Variants of a 63-residue minibinder against a DUF4296 domain-containing protein

The target is a DUF4296 domain-containing protein from Flavobacteriaceae, and the binder is a small helical protein. All the structures and binding outcomes described here were computed by a model; none was measured.

Target sequence: MDNKLKMKNILLLLTLSFFIGCKAQKQSTSNNYQEIKDFKKYVLFQCLYKGIPVKDSLLRAEGSAAMYVQKGSYDIEYYEKAVDFINDYLIRSEDKYNSKTGANLTMIKCIDLYESEELNEFIKSLEK
Starting binder sequence: MTKEEALAELERLEKEGGDVTDPLFDLLKAIGGEEAAENLAPSKHVVSNDKIMKFIRKKIEEM

Here is the predicted structure of the unmutated complex.
């Protein structure tokens, strides 16, 4: 009788510890969603910085891309690969964003990347 | 720059403390190339020195 009760208490403690471990894992998933959102914003602002052909003092002082590096939790390789992806996109999209008046269309070009499934696929490829 | 030289410089800057952002970015350029600093942080003073140091350490580990 007493040994059965002590065994049941030990099993209850073990199962309780098991639940605590599972809760910690679920918190990691929620953080990944916010990290992906912030990484997409980094891509947007870095695309704008790289796509504008003249780097004046106002553009060089623009801190939004750097802010999303600061907020993010990715290793440096992720940002380096993102820049390679951005540079490739800017080259591939060059003919698609022509203004008949000669207007610069970098902002809409980069917003389209930010909203694209191509960016979603790129981000999934980094997680492998 | 050698891995040992880069690590010694990083440790020197970590111990110095204070406003070491410019030499941290110089170190990042030396081990990762000129573009590495701009690709990471076009406006370098927005990223904390602690985070820059972590990035540099990761680059050194890969040397």

The starting design met the target mainly through its helices 3 and 4 and the loop between them. On helix 3, binder Leu40 packed against target Val69, Ile76 and Tyr79, Pro42 sat on target Tyr49, and Asn39 hydrogen-bonded to Tyr42, Gln46 and Lys50. In the loop, binder Val46 and Val47 covered target Ala66 and its neighbors, while Ser48 hydrogen-bonded to Gln70. On helix 4, binder Phe55 lay among target Val69, Asp75, Ile76 and Tyr79, Lys51 hydrogen-bonded to the target backbone at residues 69, 70 and 72, and Lys59 formed a salt bridge with Glu80. One flaw stood out: binder Glu62 lay close to target Glu77, negative against negative.

Variant 1 carried E62D, near the end of helix 4. It was predicted to strengthen binding and became the running best. Asp62 still sat near target Glu77 with the same charge, so the contacts barely distinguish the two. Perhaps the shorter side chain eased the repulsion.

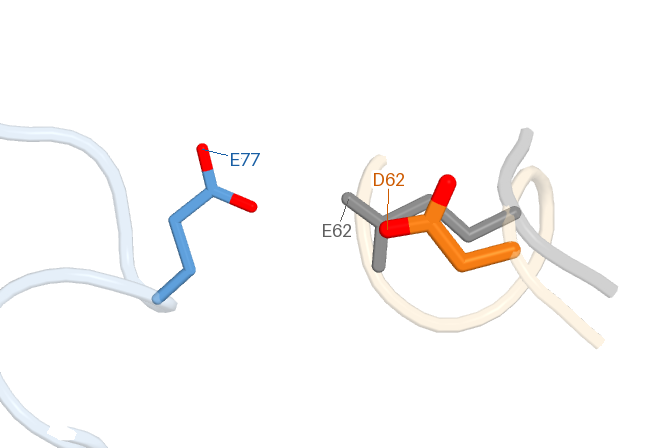
Close-up of E62D with the old side chain in gray, the new one in orange and target residue Glu77 in blue. The close-ups each come from a single predicted structure, whose polar contacts are dashed; some don't hold up in repeat predictions, and the text doesn't count them.

Variant 2 carried L40F and P42E, both on helix 3. It was predicted to destabilize the complex severely, and the running best stayed in place. Before the change, Leu40 packed on target Ile76 and Tyr79, and Pro42 on Tyr49. The model found no reliable pose for the variant, so there are no new contacts to read. Phe40 may have been too bulky for its site, but the two mutations cannot be separated.

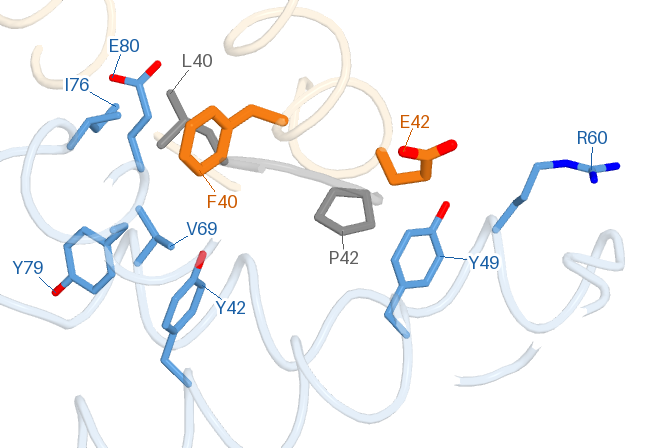
Close-up of L40F and P42E with target residues Tyr42, Tyr49, Arg60, Val69, Ile76, Tyr79 and Glu80.

Variant 3 carried P42Q on helix 3 and F55R on helix 4. It underperformed the running best in silico and was set aside. Gln42 kept its contact with target Tyr49 and added a hydrogen bond to Gln46. Arg55 formed salt bridges with target Glu77 and Glu80 but gave up Val69, Asp75 and Tyr79. The pose shifted too: Asn39 lost its backbone hydrogen bonds to Tyr42 and Gln46, and Val47 left Ala66. The new charge pairs probably did not repay the lost nonpolar packing.

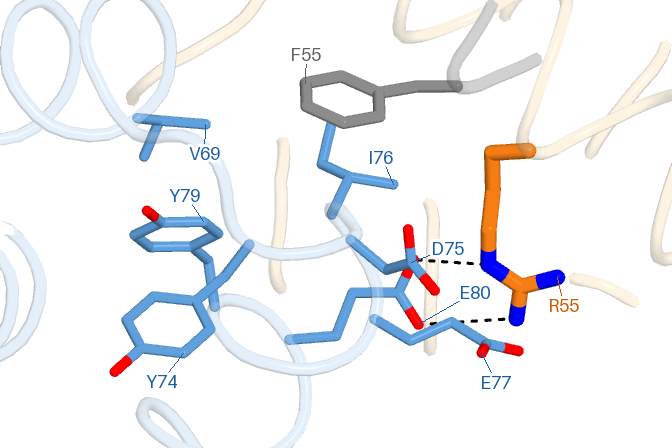
Close-up of F55R with target residues Val69, Tyr74, Asp75, Ile76, Glu77, Tyr79 and Glu80.

Variant 4 carried P42R on helix 3 and V46M in the loop. Its predicted binding was far weaker, so the running best was unchanged. Pro42 had packed on target Tyr49, and Val46 on Ala66 and Met67. No dependable pose emerged for the variant, and nothing here shows which mutation did the harm.

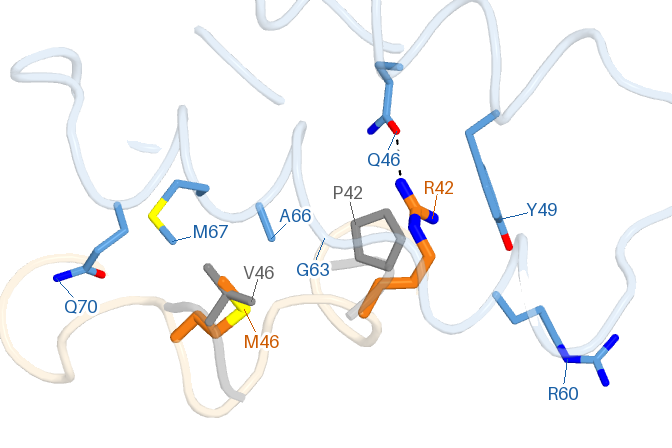
Close-up of P42R and V46M with target residues Gln46, Tyr49, Arg60, Gly63, Ala66, Met67 and Gln70.

Variant 5 carried L40E on helix 3 and S48D in the loop. It, too, was predicted to destabilize the complex by a wide margin, and it was not kept. Leu40 had packed on target Ile76 and Tyr79, while Ser48 had hydrogen-bonded to Gln70 through both backbone and side chain. The model again gave no trustworthy pose. A charged Glu40 facing a largely nonpolar patch is a likely contributor.

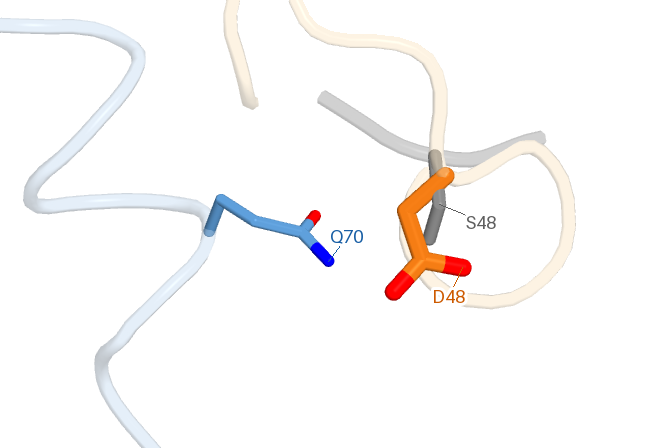
Close-up of S48D, the variant laid onto the earlier design's pose, with target residue Gln70.

Variant 6 carried L40F on helix 3 and K58H on helix 4. In silico it fell far short of the running best, which stood. Leu40 had the same packing to lose as before, and Lys58 had rested on target Ile76. With the pose unresolved, the cause stays open, though a poor fit for the larger Phe40 would be consistent with both variants that carried it.

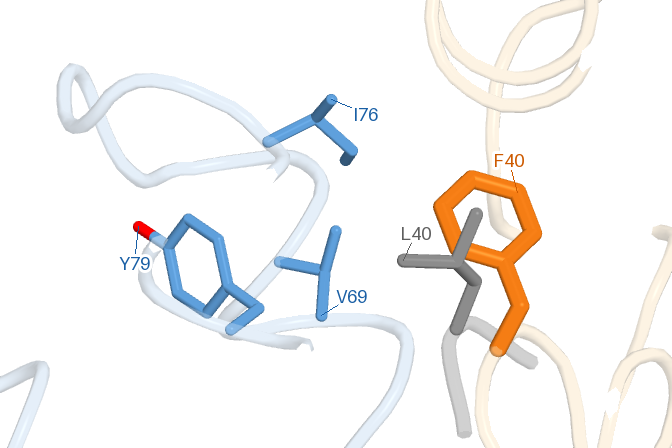
Close-up of L40F with target residues Val69, Ile76 and Tyr79.

Variant 7 carried L40I and A41S, neighbors on helix 3. It outperformed the running best in silico and replaced it. Ile40 packed on target Val69 and Ile76, giving up Tyr79, while residue 41 only grazed Ala66 before and after. Nearby, Asn39 gained packing on Glu80 but lost a backbone hydrogen bond to Gln46, Pro42 reached Ala65, and the Ser43 side chain hydrogen-bonded to the backbone of Glu62. Ile40 stayed nonpolar, which suits its neighbors, but the gain belongs to the pair.

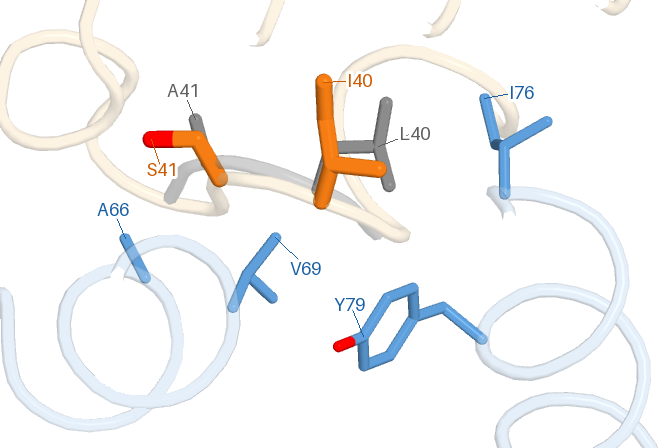
Close-up of L40I and A41S with target residues Ala66, Val69, Ile76 and Tyr79.

Variant 8 carried N39Y and S43N on helix 3 and V46A in the loop. It was predicted to weaken binding greatly and was dropped. Tyr39 kept its neighbors and added target Tyr79. Asn43 exchanged contacts with Arg60 and Glu62 for contacts with Ala61. Ala46, however, only brushed Gly63 and Ala66, where Val46 had packed firmly on them and on Met67. Ile40 also lost Val69, and Pro42 lost Ala65. The smaller Ala46 probably left the loop less well packed, though three mutations share the result.

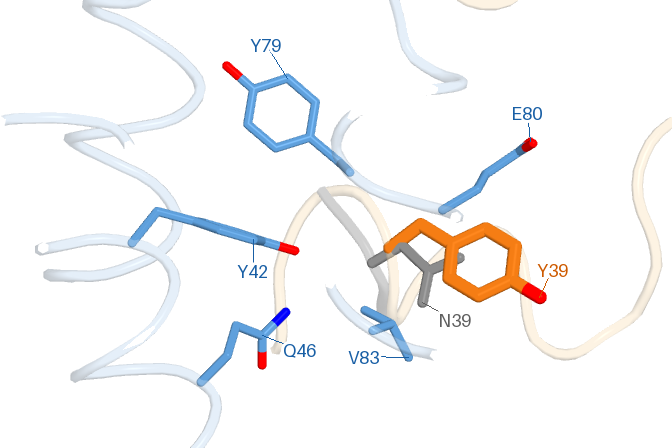
Close-up of N39Y with target residues Tyr42, Gln46, Tyr79, Glu80 and Val83.

Variant 9 carried L28R on helix 2 and K59R on helix 4. The prediction was a much less stable complex, and the running best remained. Leu28 had lightly touched target Ile76; Lys59 had packed on Ile76 and paired with Glu80. No firm pose was returned. Arg59 keeps the positive charge, so charge at that position does not explain the loss, and the contacts offer no other answer.

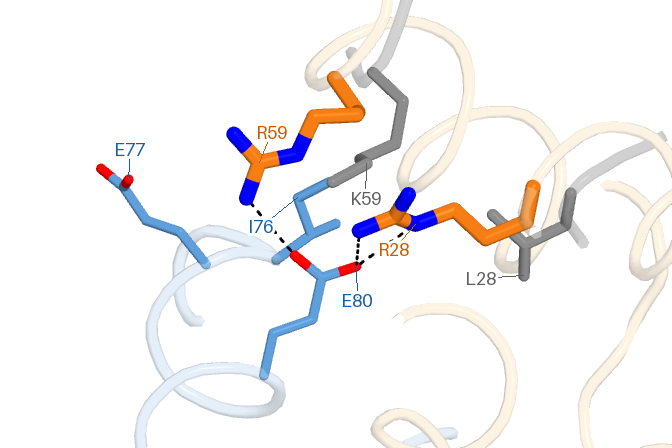
Close-up of L28R and K59R with target residues Ile76, Glu77 and Glu80.

Variant 10 carried P42R on helix 3 and M63L at the binder's last residue. It was predicted to stabilize the complex and became the running best. Arg42 hydrogen-bonded to target Gln46 and still packed on Tyr49, although the contact with Ala65 went. Residue 63 had no steady contact with the target either way. Glu38 and Ser43 each lost a hydrogen bond to the target. A long polar side chain seems to suit the area around Gln46, but M63L was present too.

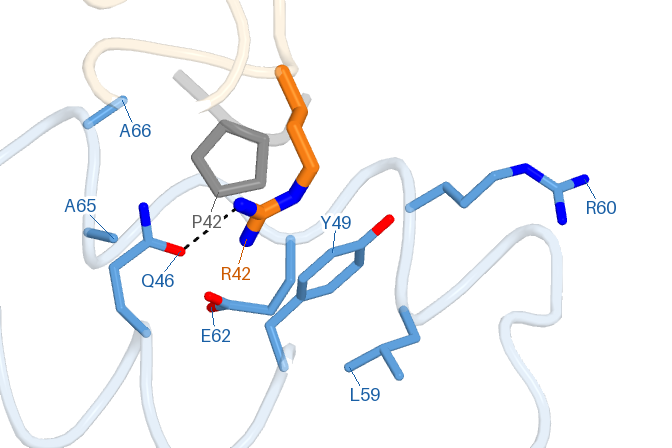
Close-up of P42R with target residues Gln46, Tyr49, Leu59, Arg60, Glu62, Ala65 and Ala66.

Variant 11 carried S43L on helix 3, with H45G and V46M in the loop. It was predicted to bind far more weakly and was rejected. Leu43 packed on target Ala66, Val69 and Ile76 in place of a hydrogen bond to the backbone of Ala61. Met46 kept Ala66 and Met67 and added Gly63; residue 45 made no steady contact. But the pose moved, costing Asn39 its backbone hydrogen bond to Tyr42, Ile40 its packing on Val69, and Ser48 its side-chain hydrogen bond to Gln70. The longer Met46 may have disturbed the loop, though this variant cannot prove it.

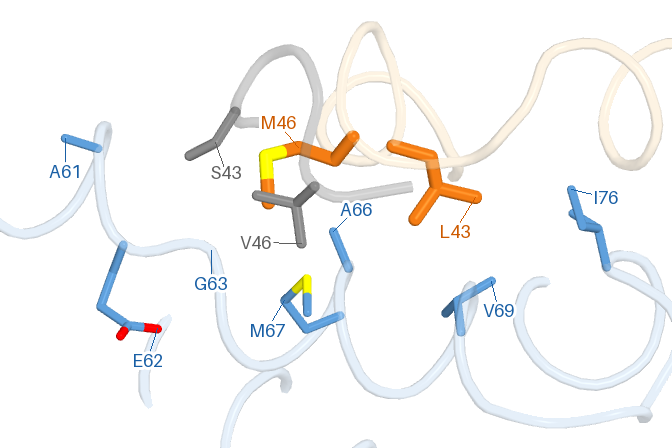
Close-up of S43L and V46M with target residues Ala61, Glu62, Gly63, Ala66, Met67, Val69 and Ile76.

Variant 12 carried F55L alone, on helix 4. It underperformed heavily in silico, leaving the running best as it was. Leu55 still packed on target Ile76 and gained Glu80, but lost Val69 and Asp75. Lys59 also came away from Ile76. As the only mutation, F55L accounts for the drop; the likely reason is that leucine is smaller and lacks the aromatic ring.

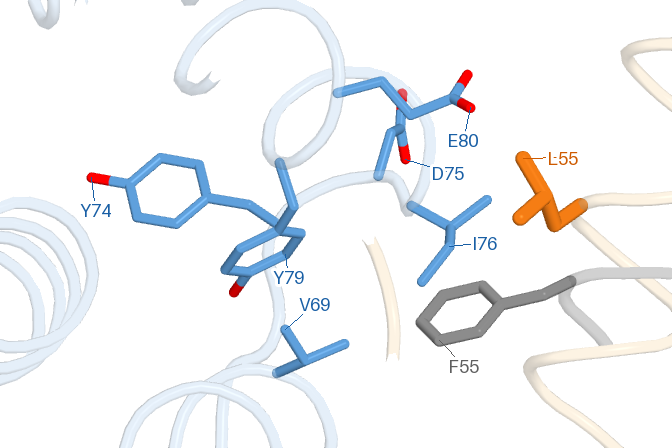
Close-up of F55L with target residues Val69, Tyr74, Asp75, Ile76, Tyr79 and Glu80.

Variant 13 carried G32M on helix 2 and M53K on helix 4. Its predicted binding was about level with the running best, which was retained. Met32 newly packed on target Ile76 and Glu80, while residue 53 had no steady contact before or after. Asn39 gained a hydrogen bond to Lys50, but Ile40 lost Val69. These gains and losses may roughly cancel.

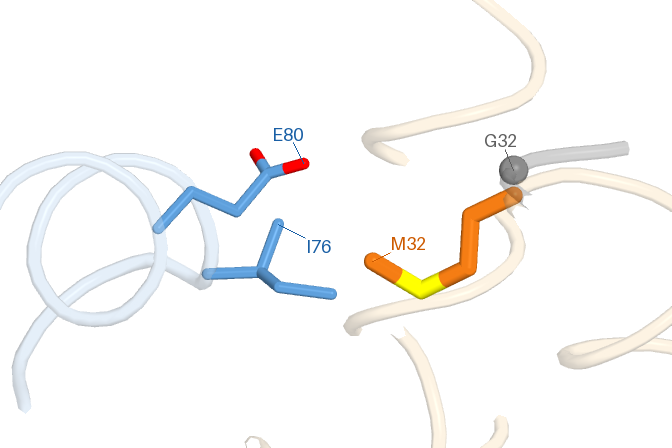
Close-up of G32M with target residues Ile76 and Glu80.

Variant 14 carried G17K in a loop and E35K on helix 3. It was predicted to destabilize the complex strongly and was not carried forward. Residue 17 had no steady contact in either design. Lys35 formed a salt bridge with target Asp84, where Glu35 had barely met Val83. The pose shifted with it: Ile40 lost Val69, Val47 lost Ala66, and Asn39 traded its backbone hydrogen bond to Tyr42 for bonds to Glu80 and Asp84. The added charge pair probably did not make up for the lost nonpolar packing.

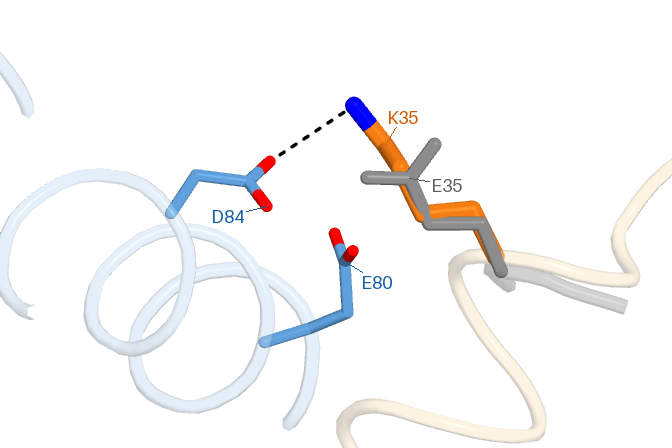
Close-up of E35K, the old binder laid onto the new pose, with target residues Glu80 and Asp84.

Variant 15 carried S43L on helix 3, H45G in the loop and D62K on helix 4. It outperformed the running best in silico and took its place. Leu43 packed on target Ala66 and Val69, replacing a hydrogen bond to the backbone of Ala61. Lys62 formed a salt bridge with Glu77, and residue 45 again made no steady contact. Glu38 gained a hydrogen bond to Tyr49 and Asn39 one to Lys50, while Ile40 lost Val69. Placing a positive charge opposite Glu77 plausibly helped, but the three mutations came together.

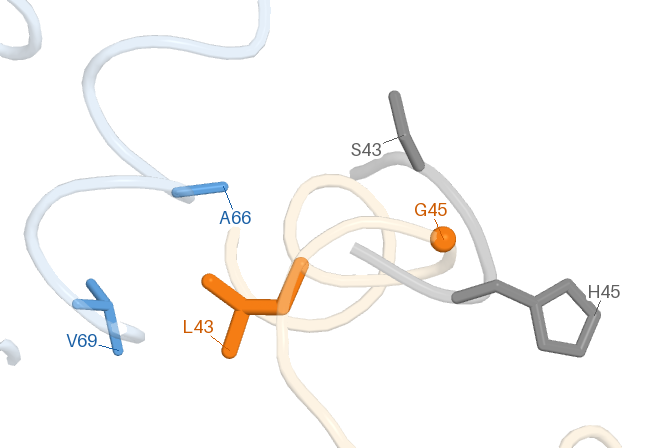
Close-up of S43L and H45G, the old binder laid onto the new pose, with target residues Ala66 and Val69.

Variant 16 carried E38M on helix 3, with K58R and K59Y on helix 4. Its predicted binding was much weaker, so the running best held. Glu38 had hydrogen-bonded to target Tyr49, Lys58 had paired with Asp75, and Lys59 with Glu80. The model could not place the variant with confidence. Tyr59 lacks the positive charge that faced Glu80, which may be part of the cause.

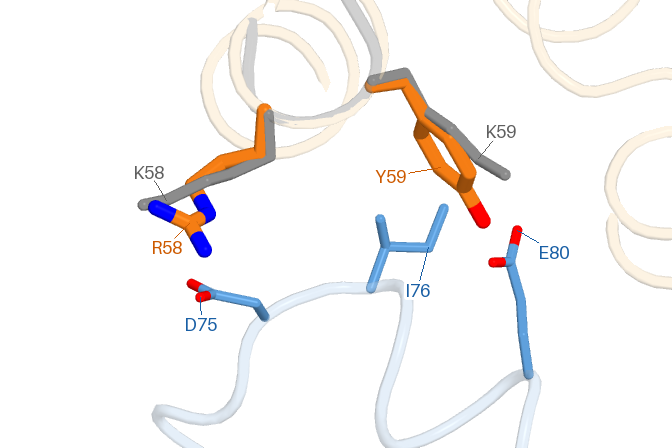
Close-up of K58R and K59Y, the variant laid onto the earlier design's pose, with target residues Asp75, Ile76 and Glu80.

Variant 17 carried R42T alone, on helix 3. It was predicted to weaken binding severely and was discarded. Thr42 still packed on target Tyr49 but lost the hydrogen bond to Gln46. Hydrogen bonds from Glu38 to Tyr49 and from Asn39 to Lys50 disappeared as well. Removing Arg42 also removed a like-charge contact with Lys50, yet that brought no net benefit. Threonine is probably too short to replace what arginine did here.

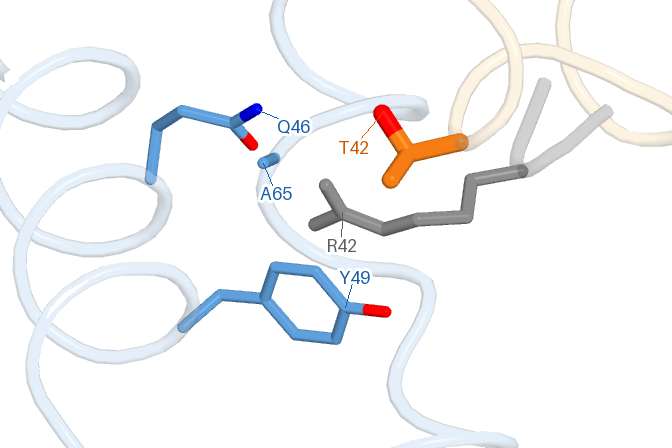
Close-up of R42T with target residues Gln46, Tyr49 and Ala65.

The overall best was variant 15, predicted to bind far more strongly than the starting design. It differs from the start by L40I, A41S, P42R, S43L, H45G, E62K and M63L.

Final binder sequence: MTKEEALAELERLEKEGGDVTDPLFDLLKAIGGEEAAENISRLKGVVSNDKIMKFIRKKIEKL

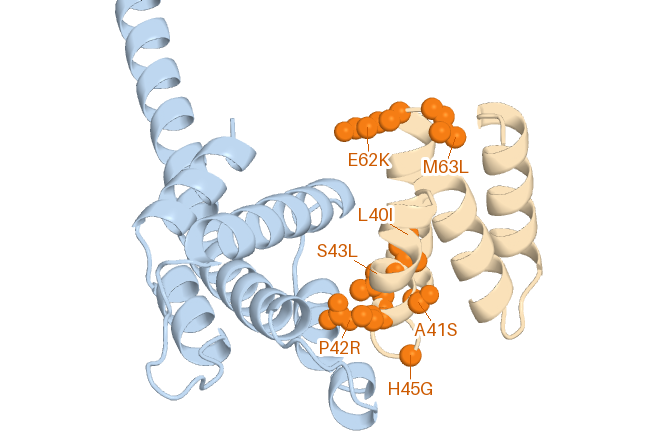
The whole final complex, with the target in pale blue, the binder in pale orange and the side chains that differ from the start as orange spheres.

What this target wants from a binder, as far as the predictions show, is a nonpolar center with well-placed charges around it. The clearest lessons come from single mutations. Position 55 favors phenylalanine, which packs among target Val69, Asp75, Ile76 and Tyr79; leucine was much worse, and arginine also did poorly, though alongside P42Q. Position 42 favors arginine, which reaches Gln46 and Tyr49, over threonine.

The other lessons are less certain, because the mutations came in groups. Position 46 favors valine against Ala66 and Met67: both variants with methionine and the one with alanine fell far behind. Position 40 seems to accept leucine or isoleucine, but not phenylalanine or glutamate. Leucine at 43 can cover Ala66 and Val69, although it appeared in one losing variant as well as in the final design. Ser48 and Lys51, which hydrogen-bond to the target around Gln70, are best left alone; Lys51 was never varied.

On helix 4, the predictions favor lysines at 58, 59 and 62, facing Asp75, Glu80 and Glu77. They advise against a negative charge beside Glu77, and against buying a new salt bridge at the expense of nonpolar packing.